# Side-chain chemistry of a minibinder against a nuclear transport factor 2 family protein

The site on this nuclear transport factor 2 family protein posed a problem of mixed chemistry. Its aromatic and aliphatic side chains, which favor burial, lay among acids, serines and threonines, which need water or a hydrogen-bonding partner. A binder had to cover the first kind without stranding the second.

Target sequence: MSEKTYVQEYNAVLEALSKYIEGCAKADGSIMRPAFHGDAVMFTATESAVSRVPIQELFDGIERDFKPSNPSSAVVTVDIVGSVASARVDTDNLDGFRFSDFFHLLKTDGEWQIVAKTFHTHSTPSSTPSS

Starting binder, a helical miniprotein of 71 residues: SRANMSPNEREQREKLVEQVRAFVREKVRARKEAGEPLTPRQARRFARFFSAMFGIAEPRMREIVEEAMAE

This is the structural model for those sequences.
């Protein structure tokens, strides 16, 4: 069998990201879990601190504290070099919030998985016109 | 210090805090209606998780959760 082309690898990365996107929309951590390496981590920041958060807390928190919704997501960038990738996914209206997620992925045993996530939570854009 | 944050960035953070306050109020209210009001331990866990999720300092987030529980 021939080696995969960049297009094939790109689509495989998109497939991994799609599990995250669907898991968010359905508030179901079990749907997004296969997109992540078992040792994956999430880094978050407050005004004064950076925290390393095991990815299981994302899965648990999504299921506990969010409900299924109809968000709109876009894959903004994907960049692949060999067995390493980065990606950005922006999501509007996830239970009323807007997020920008930055992912790092690795390919092992023919499978792309997220190993790290950082993110920014936006305020909801104003839709009320100025009077 | 606020010297390194633009006025627009500060305004957007304040808007986010307002949105989070409303979000937390609704989650707390929904738990009360379901007969599962937050215990103090659960409130601390909620504050810790939401602090991480929204980038709001944990003491501030505890205040937001406690305010919602008092309603």
């Amino acid at each position: 069998m021939s080696e995969k082309t960049y297009v094939q690898e790109y689509n495989a990365v998109l497939e991994a990201l799609s599990k995250y996107i669907e898991g968010c929309a359905k508030a179901d951590g079990s749907i997004m879990r296969p997109a992540f390496h078992g040792d994956a981590v999430m880094f978050t920041a407050t005004e004064s601190a950076v925290s390393r958060v095991p990815i299981q807390e994302l899965f648990d928190g999504i299921e506990r504290d969010f409900k299924p919704s109809n968000p709109s997501s876009a894959v903004v960038t994907v960049d692949i070099v060999g067995s390493v990738a980065s990606a950005r996914v922006d999501t509007d209206n996830l239970d009323g919030f807007r997020f920008s997620d930055f992912f790092h992925l690795l390919k092992t045993d023919g499978e792309w998985q997220i190993v790290a996530k950082t993110f920014h939570t936006h305020s909801t854009p104003s839709s009320t016109p100025s009077s | 210090s606020r010297a390194n944050m633009s006025p627009n960035e500060r305004e957007q953070r304040e808007k986010l805090v307002e949105q989070v306050r409303a979000f937390v109020r609704e989650k707390v209210r929904a738990r009360k209606e379901a007969g599962e009001p937050l215990t103090p331990r659960q409130a601390r866990r909620f504050a810790r998780f939401f602090s991480a999720m929204f980038g709001i300092a944990e003491p501030r987030m505890r205040e937001i959760v406690e305010e919602a529980m008092a309603e």

Every structure and every effect on binding described here was computed, and none was measured in an experiment. Each step made one mutation in the baseline, the best design up to that point, and the mutation was carried forward only if the variant ranked higher.

## Helix 1 against target Phe97 and Ser123

Step 1 was V20W, in helix 1 of the binder, where Val20 had rested against target Phe97. After V20W, the binder was predicted to bind more loosely, and valine stayed. The variant could not be placed on the target with confidence, so there were no new contacts to interpret. The indole may have been too large for the space beside the target's ring.

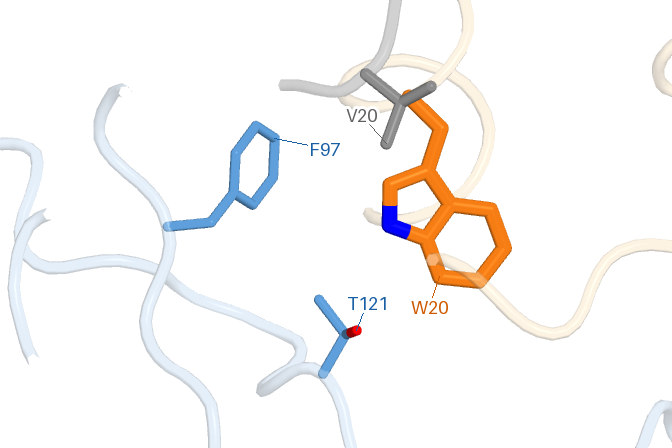
V20W beside target Phe97 and Thr121, with the old side chain in gray, the new one in orange and target residues in blue. These views use one predicted model apiece and draw its polar contacts as dashes; some don't hold up in repeat predictions, and the text doesn't count them.

Step 2, Q12I, replaced a helix 1 glutamine that had hydrogen-bonded to target Ser123. In summary, predicted binding moved in neither direction, and the baseline stood. Isoleucine, whose side chain cannot form such a bond, only grazed the serine. The original bond was probably worth little, as is common where water can substitute.

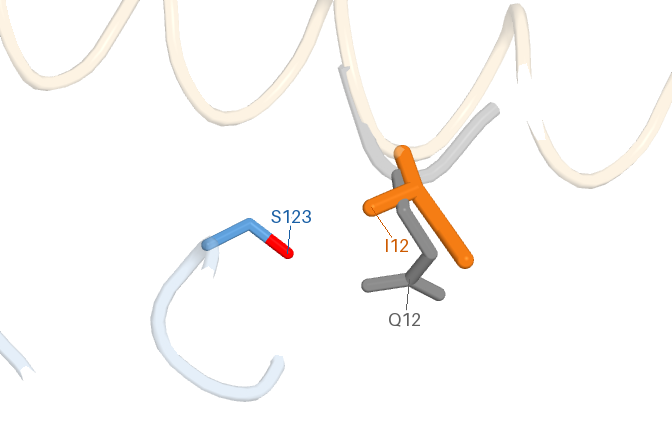
Q12I and target Ser123.

## The loop after helix 2

Step 3 was A57Y, in the binder loop following helix 2. Ala57 had made only faint contact with target Thr46 and Glu47. The modelled grip of the variant neither tightened nor loosened, and it was set aside. Tyrosine brushed the same residues and target Ser48, apparently without finding a surface on which to bury its ring.

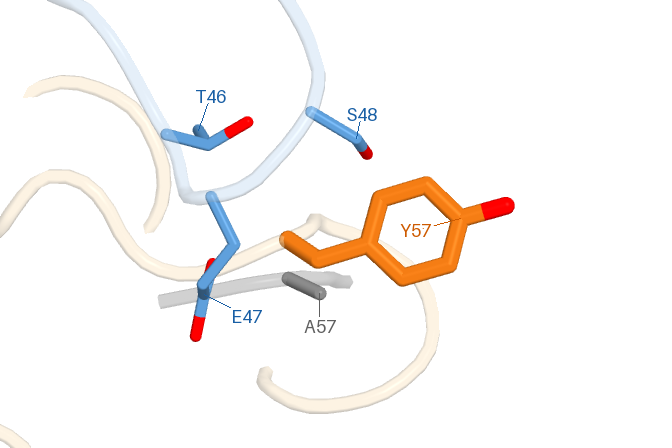
A57Y with target Thr46, Glu47 and Ser48.

Step 4, A57S, added a hydroxyl to the same alanine at the fringe of target Thr46 and Glu47. With A57S, the computed complex seemed just as tightly bound, so alanine remained. Serine kept only a glancing contact with target Thr46. Neither the large nor the small replacement had engaged the target, which likely explained the matching outcomes.

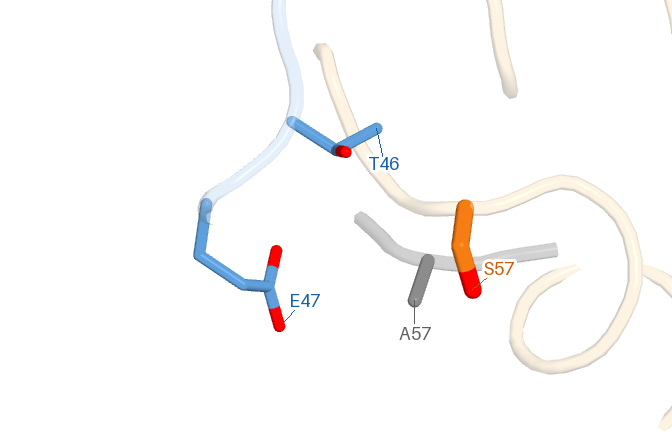
A57S near target Thr46 and Glu47.

## The helices along the target's strands and loops

Step 5 was Q12N, which shortened the binder amide that had bonded to target Ser123. The prediction was entered as no change from the baseline, and glutamine stayed. Asparagine lost the hydrogen bond and scarcely reached the serine. A polar and a nonpolar replacement had now both given up that bond at no evident cost, suggesting that it was dispensable.

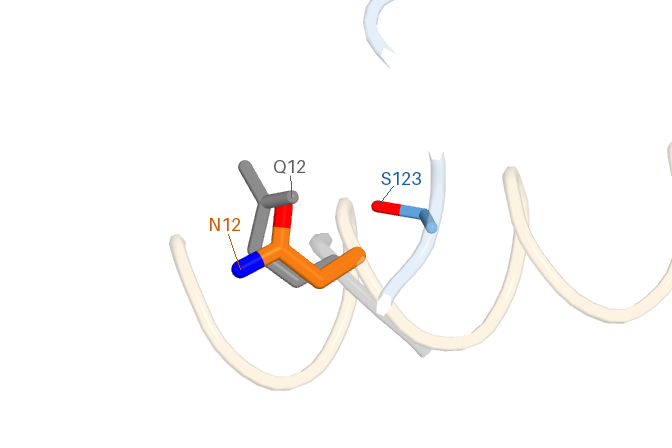
Q12N and target Ser123.

Step 6, M53V, lay in helix 2. Binder Met53 had packed against target Phe99 while its backbone hydrogen-bonded to target Thr121. After M53V, the binder was expected to bind as before, and methionine was retained. Valine preserved both interactions, which may have been enough, although binder Gln12 lost its bond to target Ser123 and binder Leu16 drew away from target Phe97 and Thr121.

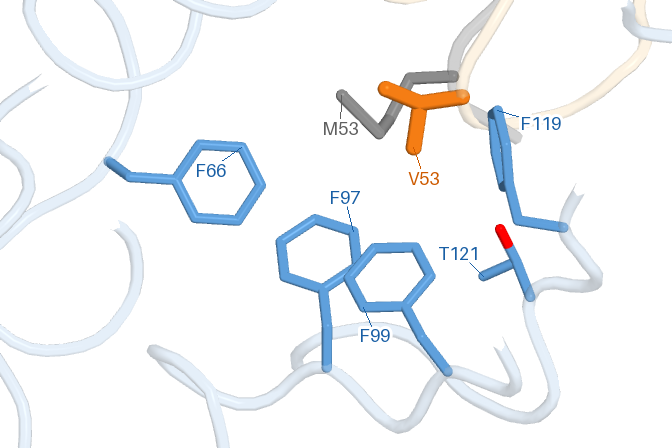
M53V among target Phe66, Phe97, Phe99, Phe119 and Thr121.

Step 7 was L16M, at a helix 1 leucine that had lain against target Phe97, Thr121 and Ser123. Computed binding showed no shift up or down, and the baseline held. Methionine exchanged target Phe97 for His122 and kept the other partners. Elsewhere, binder Gln19 met target Phe97, binder Phe54 met target Phe99, and the backbone of binder Ala52 bonded to target Thr44. These added contacts did not explain the flat result.

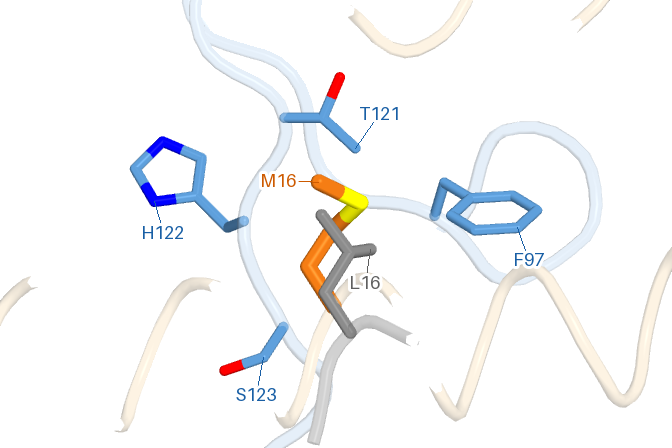
L16M with target Phe97, Thr121, His122 and Ser123.

Step 8, F23I, removed a helix 1 ring that had touched target Phe66, Asp95 and Phe97. The variant's predicted grip was neither firmer nor weaker, and it was not carried forward. Isoleucine retained only target Phe97, which binder Gln19 now also contacted. The ring's wider reach seemed to bring little net benefit, perhaps because part of it covered a carboxylate.

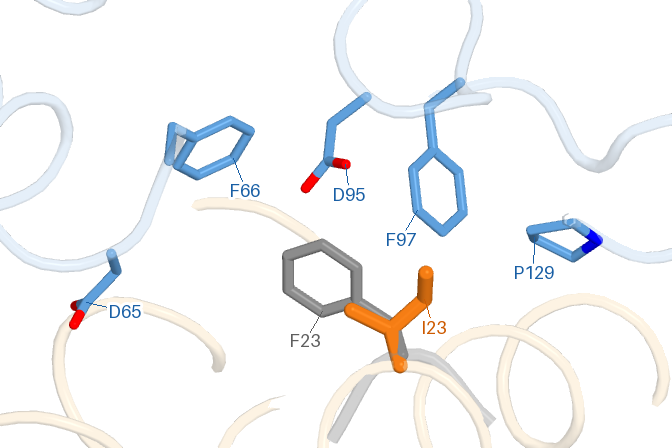
F23I with target Asp65, Phe66, Asp95, Phe97 and Pro129.

## Target Glu47 and its flanking strands

Step 9 was R13F. In helix 1, binder Arg13 had lain along target Glu47 and formed a salt bridge with it. With R13F, the modelled complex seemed more tightly bound, and this variant became the baseline.

Phenylalanine gave up the salt bridge but still packed against the glutamate. Binder Ala57 also settled against target Glu47, binder Phe54 reached target Phe99, and the backbone of binder Ala52 bonded to target Thr44. A surface salt bridge often barely repays the cost of desolvating its charges, and the ring may have seated the binder better. That inference was tentative, since some of the same gains had accompanied L16M without benefit.

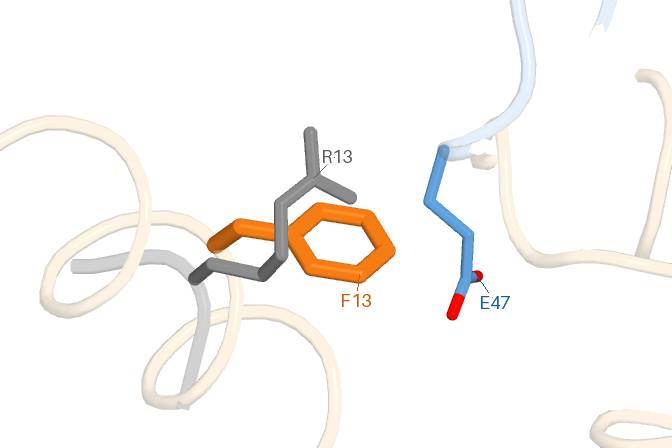
R13F beside target Glu47.

Step 10 added A52I to the R13F baseline. In helix 2, binder Ala52 had engaged the target only through its backbone hydrogen bond to Thr44. The entry was a predicted improvement on the baseline, and the mutation was kept.

Isoleucine preserved that bond and laid its side chain against target Thr44 and Val53. Binder Phe49 gained contact with target Ile62, while binder Phe54 lost target Phe99. The branched hydrocarbon probably covered nonpolar surface on the strands that alanine's methyl group had been too short to reach.

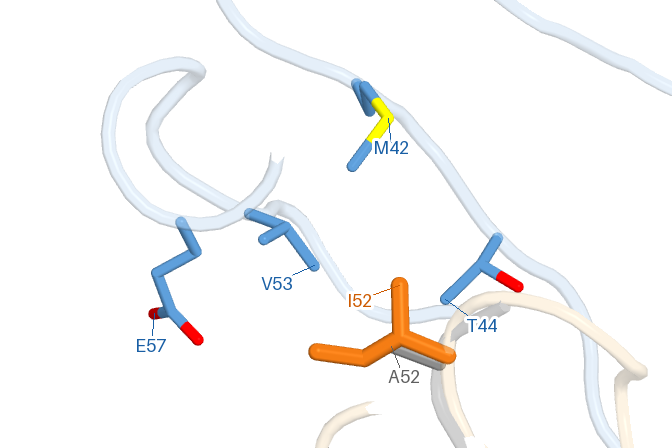
A52I with target Met42, Thr44, Val53 and Glu57.

## The aromatic patch and its acidic rim

Step 11 was K27Y, in helix 1. Binder Lys27, paired with target Asp95 at the start, hydrogen-bonded in this baseline to the backbone of target Asp65. After K27Y, the binder was predicted to bind much as before, and lysine stayed. Tyrosine merely skimmed target Arg64 and Asp65. Binder Phe54 regained target Phe99, and binder Gly55 formed a backbone-to-backbone bond with target Glu47. Either these offset the loss or the lysine's bond had mattered little.

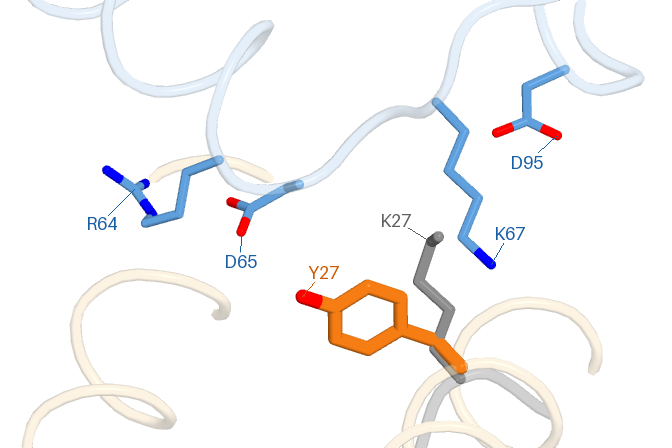
K27Y with target Arg64, Asp65, Lys67 and Asp95.

Step 12, F54W, enlarged a helix 2 ring that had sat against target Phe97 and Thr121. The direction of predicted binding was steeply downward, and phenylalanine was retained.

Tryptophan kept both partners and added target Phe66 and Phe99. Binder Gln19 shifted its packing from target Ser123 to Phe97, and binder Arg45 came away from target Arg64. The contacts alone did not account for so large a drop. Possibly the indole crowded the aromatic patch, or buried its NH group without a partner.

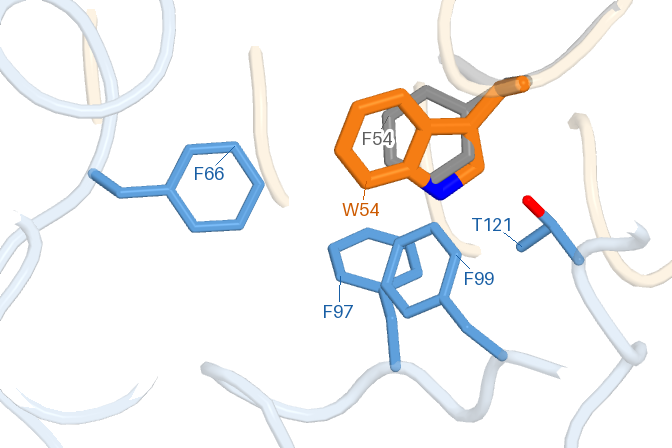
F54W among target Phe66, Phe97, Phe99 and Thr121.

Step 13 was K27T, again replacing the binder lysine that bonded to the backbone of target Asp65. The computed grip neither tightened nor loosened, leaving the baseline in place. Threonine made no lasting contact with the target, and binder Phe54 and Gly55 made the same gains as with K27Y. Such different replacements behaving alike suggested that little depended on this side chain.

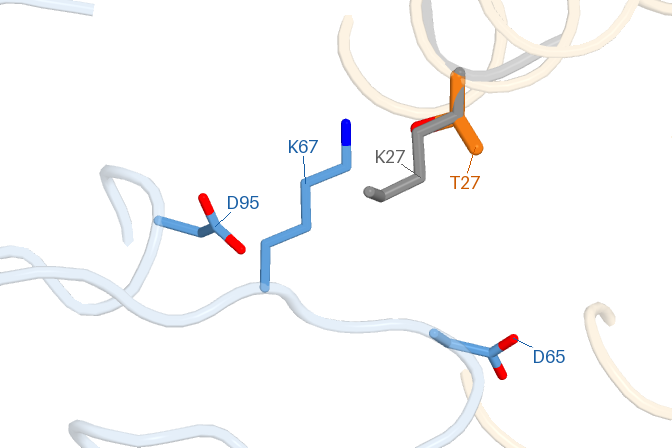
K27T with target Asp65, Lys67 and Asp95.

Step 14, F23N, put a small amide in helix 1 where binder Phe23 had by then been touching target Asp95 and Phe97. With F23N, the complex was predicted to be more tightly bound, and the mutation joined R13F and A52I in the baseline.

Asparagine stayed against target Phe97 and hydrogen-bonded to both the side chain and the backbone of target Asp95. Binder Met53 gained target Leu58 and Phe66, and binder Arg10 formed a salt bridge with target Glu47, while binder Phe50 left target Asp65. Isoleucine had also removed the ring, on an earlier baseline, without benefit. The gain therefore probably came from giving the aspartate a polar partner more than from reducing size.

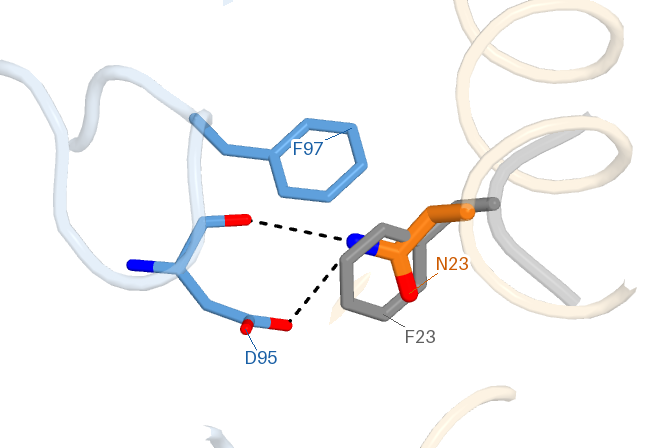
F23N beside target Asp95 and Phe97.

## The polar edges of the site

Step 15 was Q19E. In helix 1, binder Gln19 had contacted target Ser123 and Thr124, hydrogen-bonding to the threonine's backbone and side chain. The entry showed no predicted change from the baseline, so glutamine stayed. Glutamate reproduced all of these contacts. Its similar shape and its ability to accept hydrogen bonds apparently mattered more than its charge.

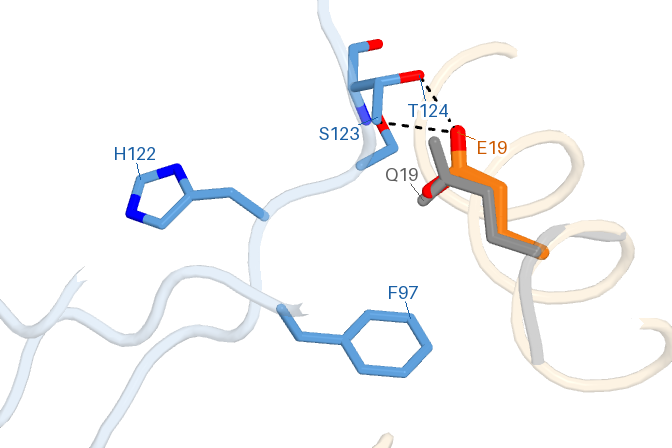
Q19E with target Phe97, His122, Ser123 and Thr124.

Step 16, R45D, reversed a charge in helix 2, where binder Arg45 had leaned against target Arg64 despite their like charges. After R45D, the binder was expected to bind about as well as before, and the mutation was not kept. Aspartate removed both the like-charge pairing and the packing, and its backbone hydrogen-bonded to the target arginine. No salt bridge formed, and the small gains and losses may have cancelled.

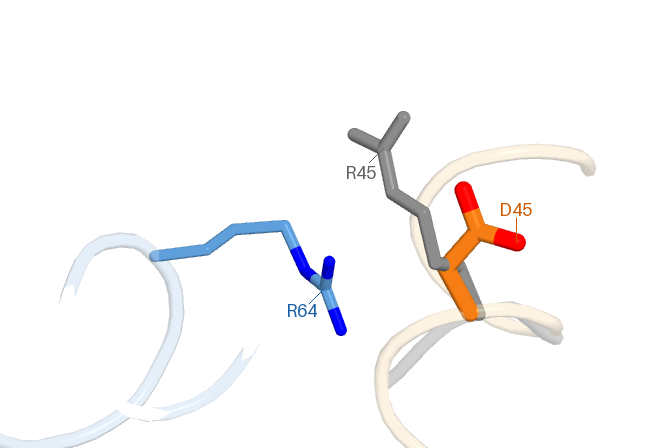
R45D and target Arg64.

Step 17 was A57N, in the binder loop. In this baseline, Ala57 rested on target Glu47 and bonded to it through its own backbone. Modelled binding moved neither up nor down, and alanine remained. Asparagine kept those contacts and added hydrogen bonds to target Thr46 and Ser48 and to the backbone of target Glu47 and Ser48. These likely just replaced bonds to water, and an exposed position would also fit the flat results for tyrosine and serine.

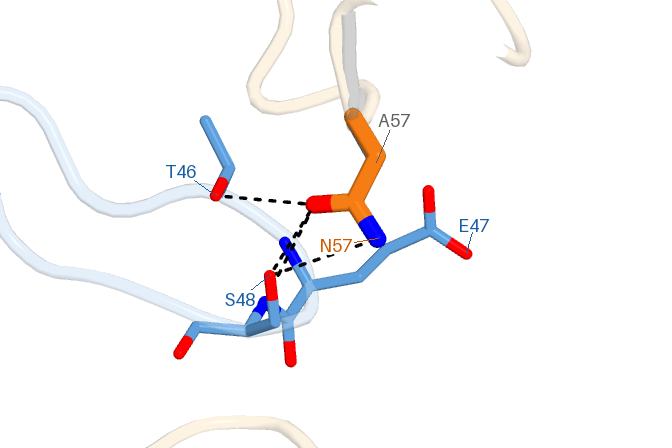
A57N with target Thr46, Glu47 and Ser48.

## The interface as a whole

The best design carried R13F, F23N and A52I, and in predicted binding it ranked far above the start. Its interface was modelled with confidence.

Final sequence: SRANMSPNEREQFEKLVEQVRANVREKVRARKEAGEPLTPRQARRFARFFSIMFGIAEPRMREIVEEAMAE

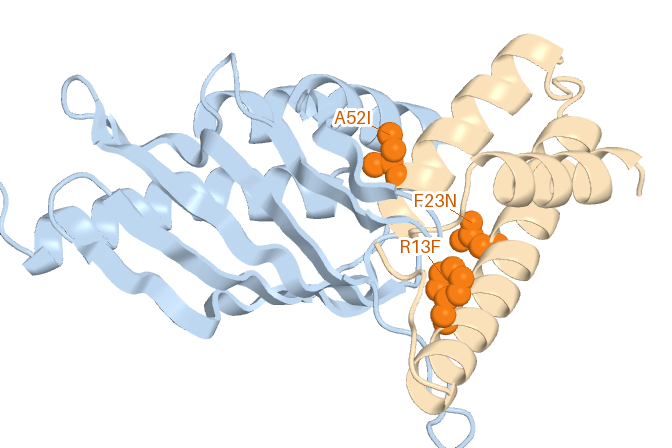
The whole final complex, with the target in pale blue, the binder in pale orange and the side chains changed by R13F, F23N and A52I as orange spheres.

The predictions favored a closely fitted hydrophobic center. Binder Leu16, Val20, Phe49, Phe50, Met53 and Phe54 covered the surface around target Phe66, Phe97, Phe99 and Thr121. Methionine at binder position 16 and valine at 53 were tolerated. Tryptophan was the side chain to avoid at positions 20 and 54, with a predicted loss at the first and a much larger one at the second.

Around that center, the predictions favored a branched aliphatic residue at binder position 52 to reach target Thr44 and Val53, a small amide at position 23 to hydrogen-bond with target Asp95, and phenylalanine over arginine at position 13 beside target Glu47. In the final model, that glutamate still had charged partners in binder Arg10 and Arg60.

Binder positions 12, 19, 27, 45 and 57 accepted every replacement tried, and neither extra hydrogen bonds nor a reversed charge there improved computed binding. What the predictions favored for this target was a center without added bulk, nonpolar cover for the neighboring strands, and a polar partner for target Asp95.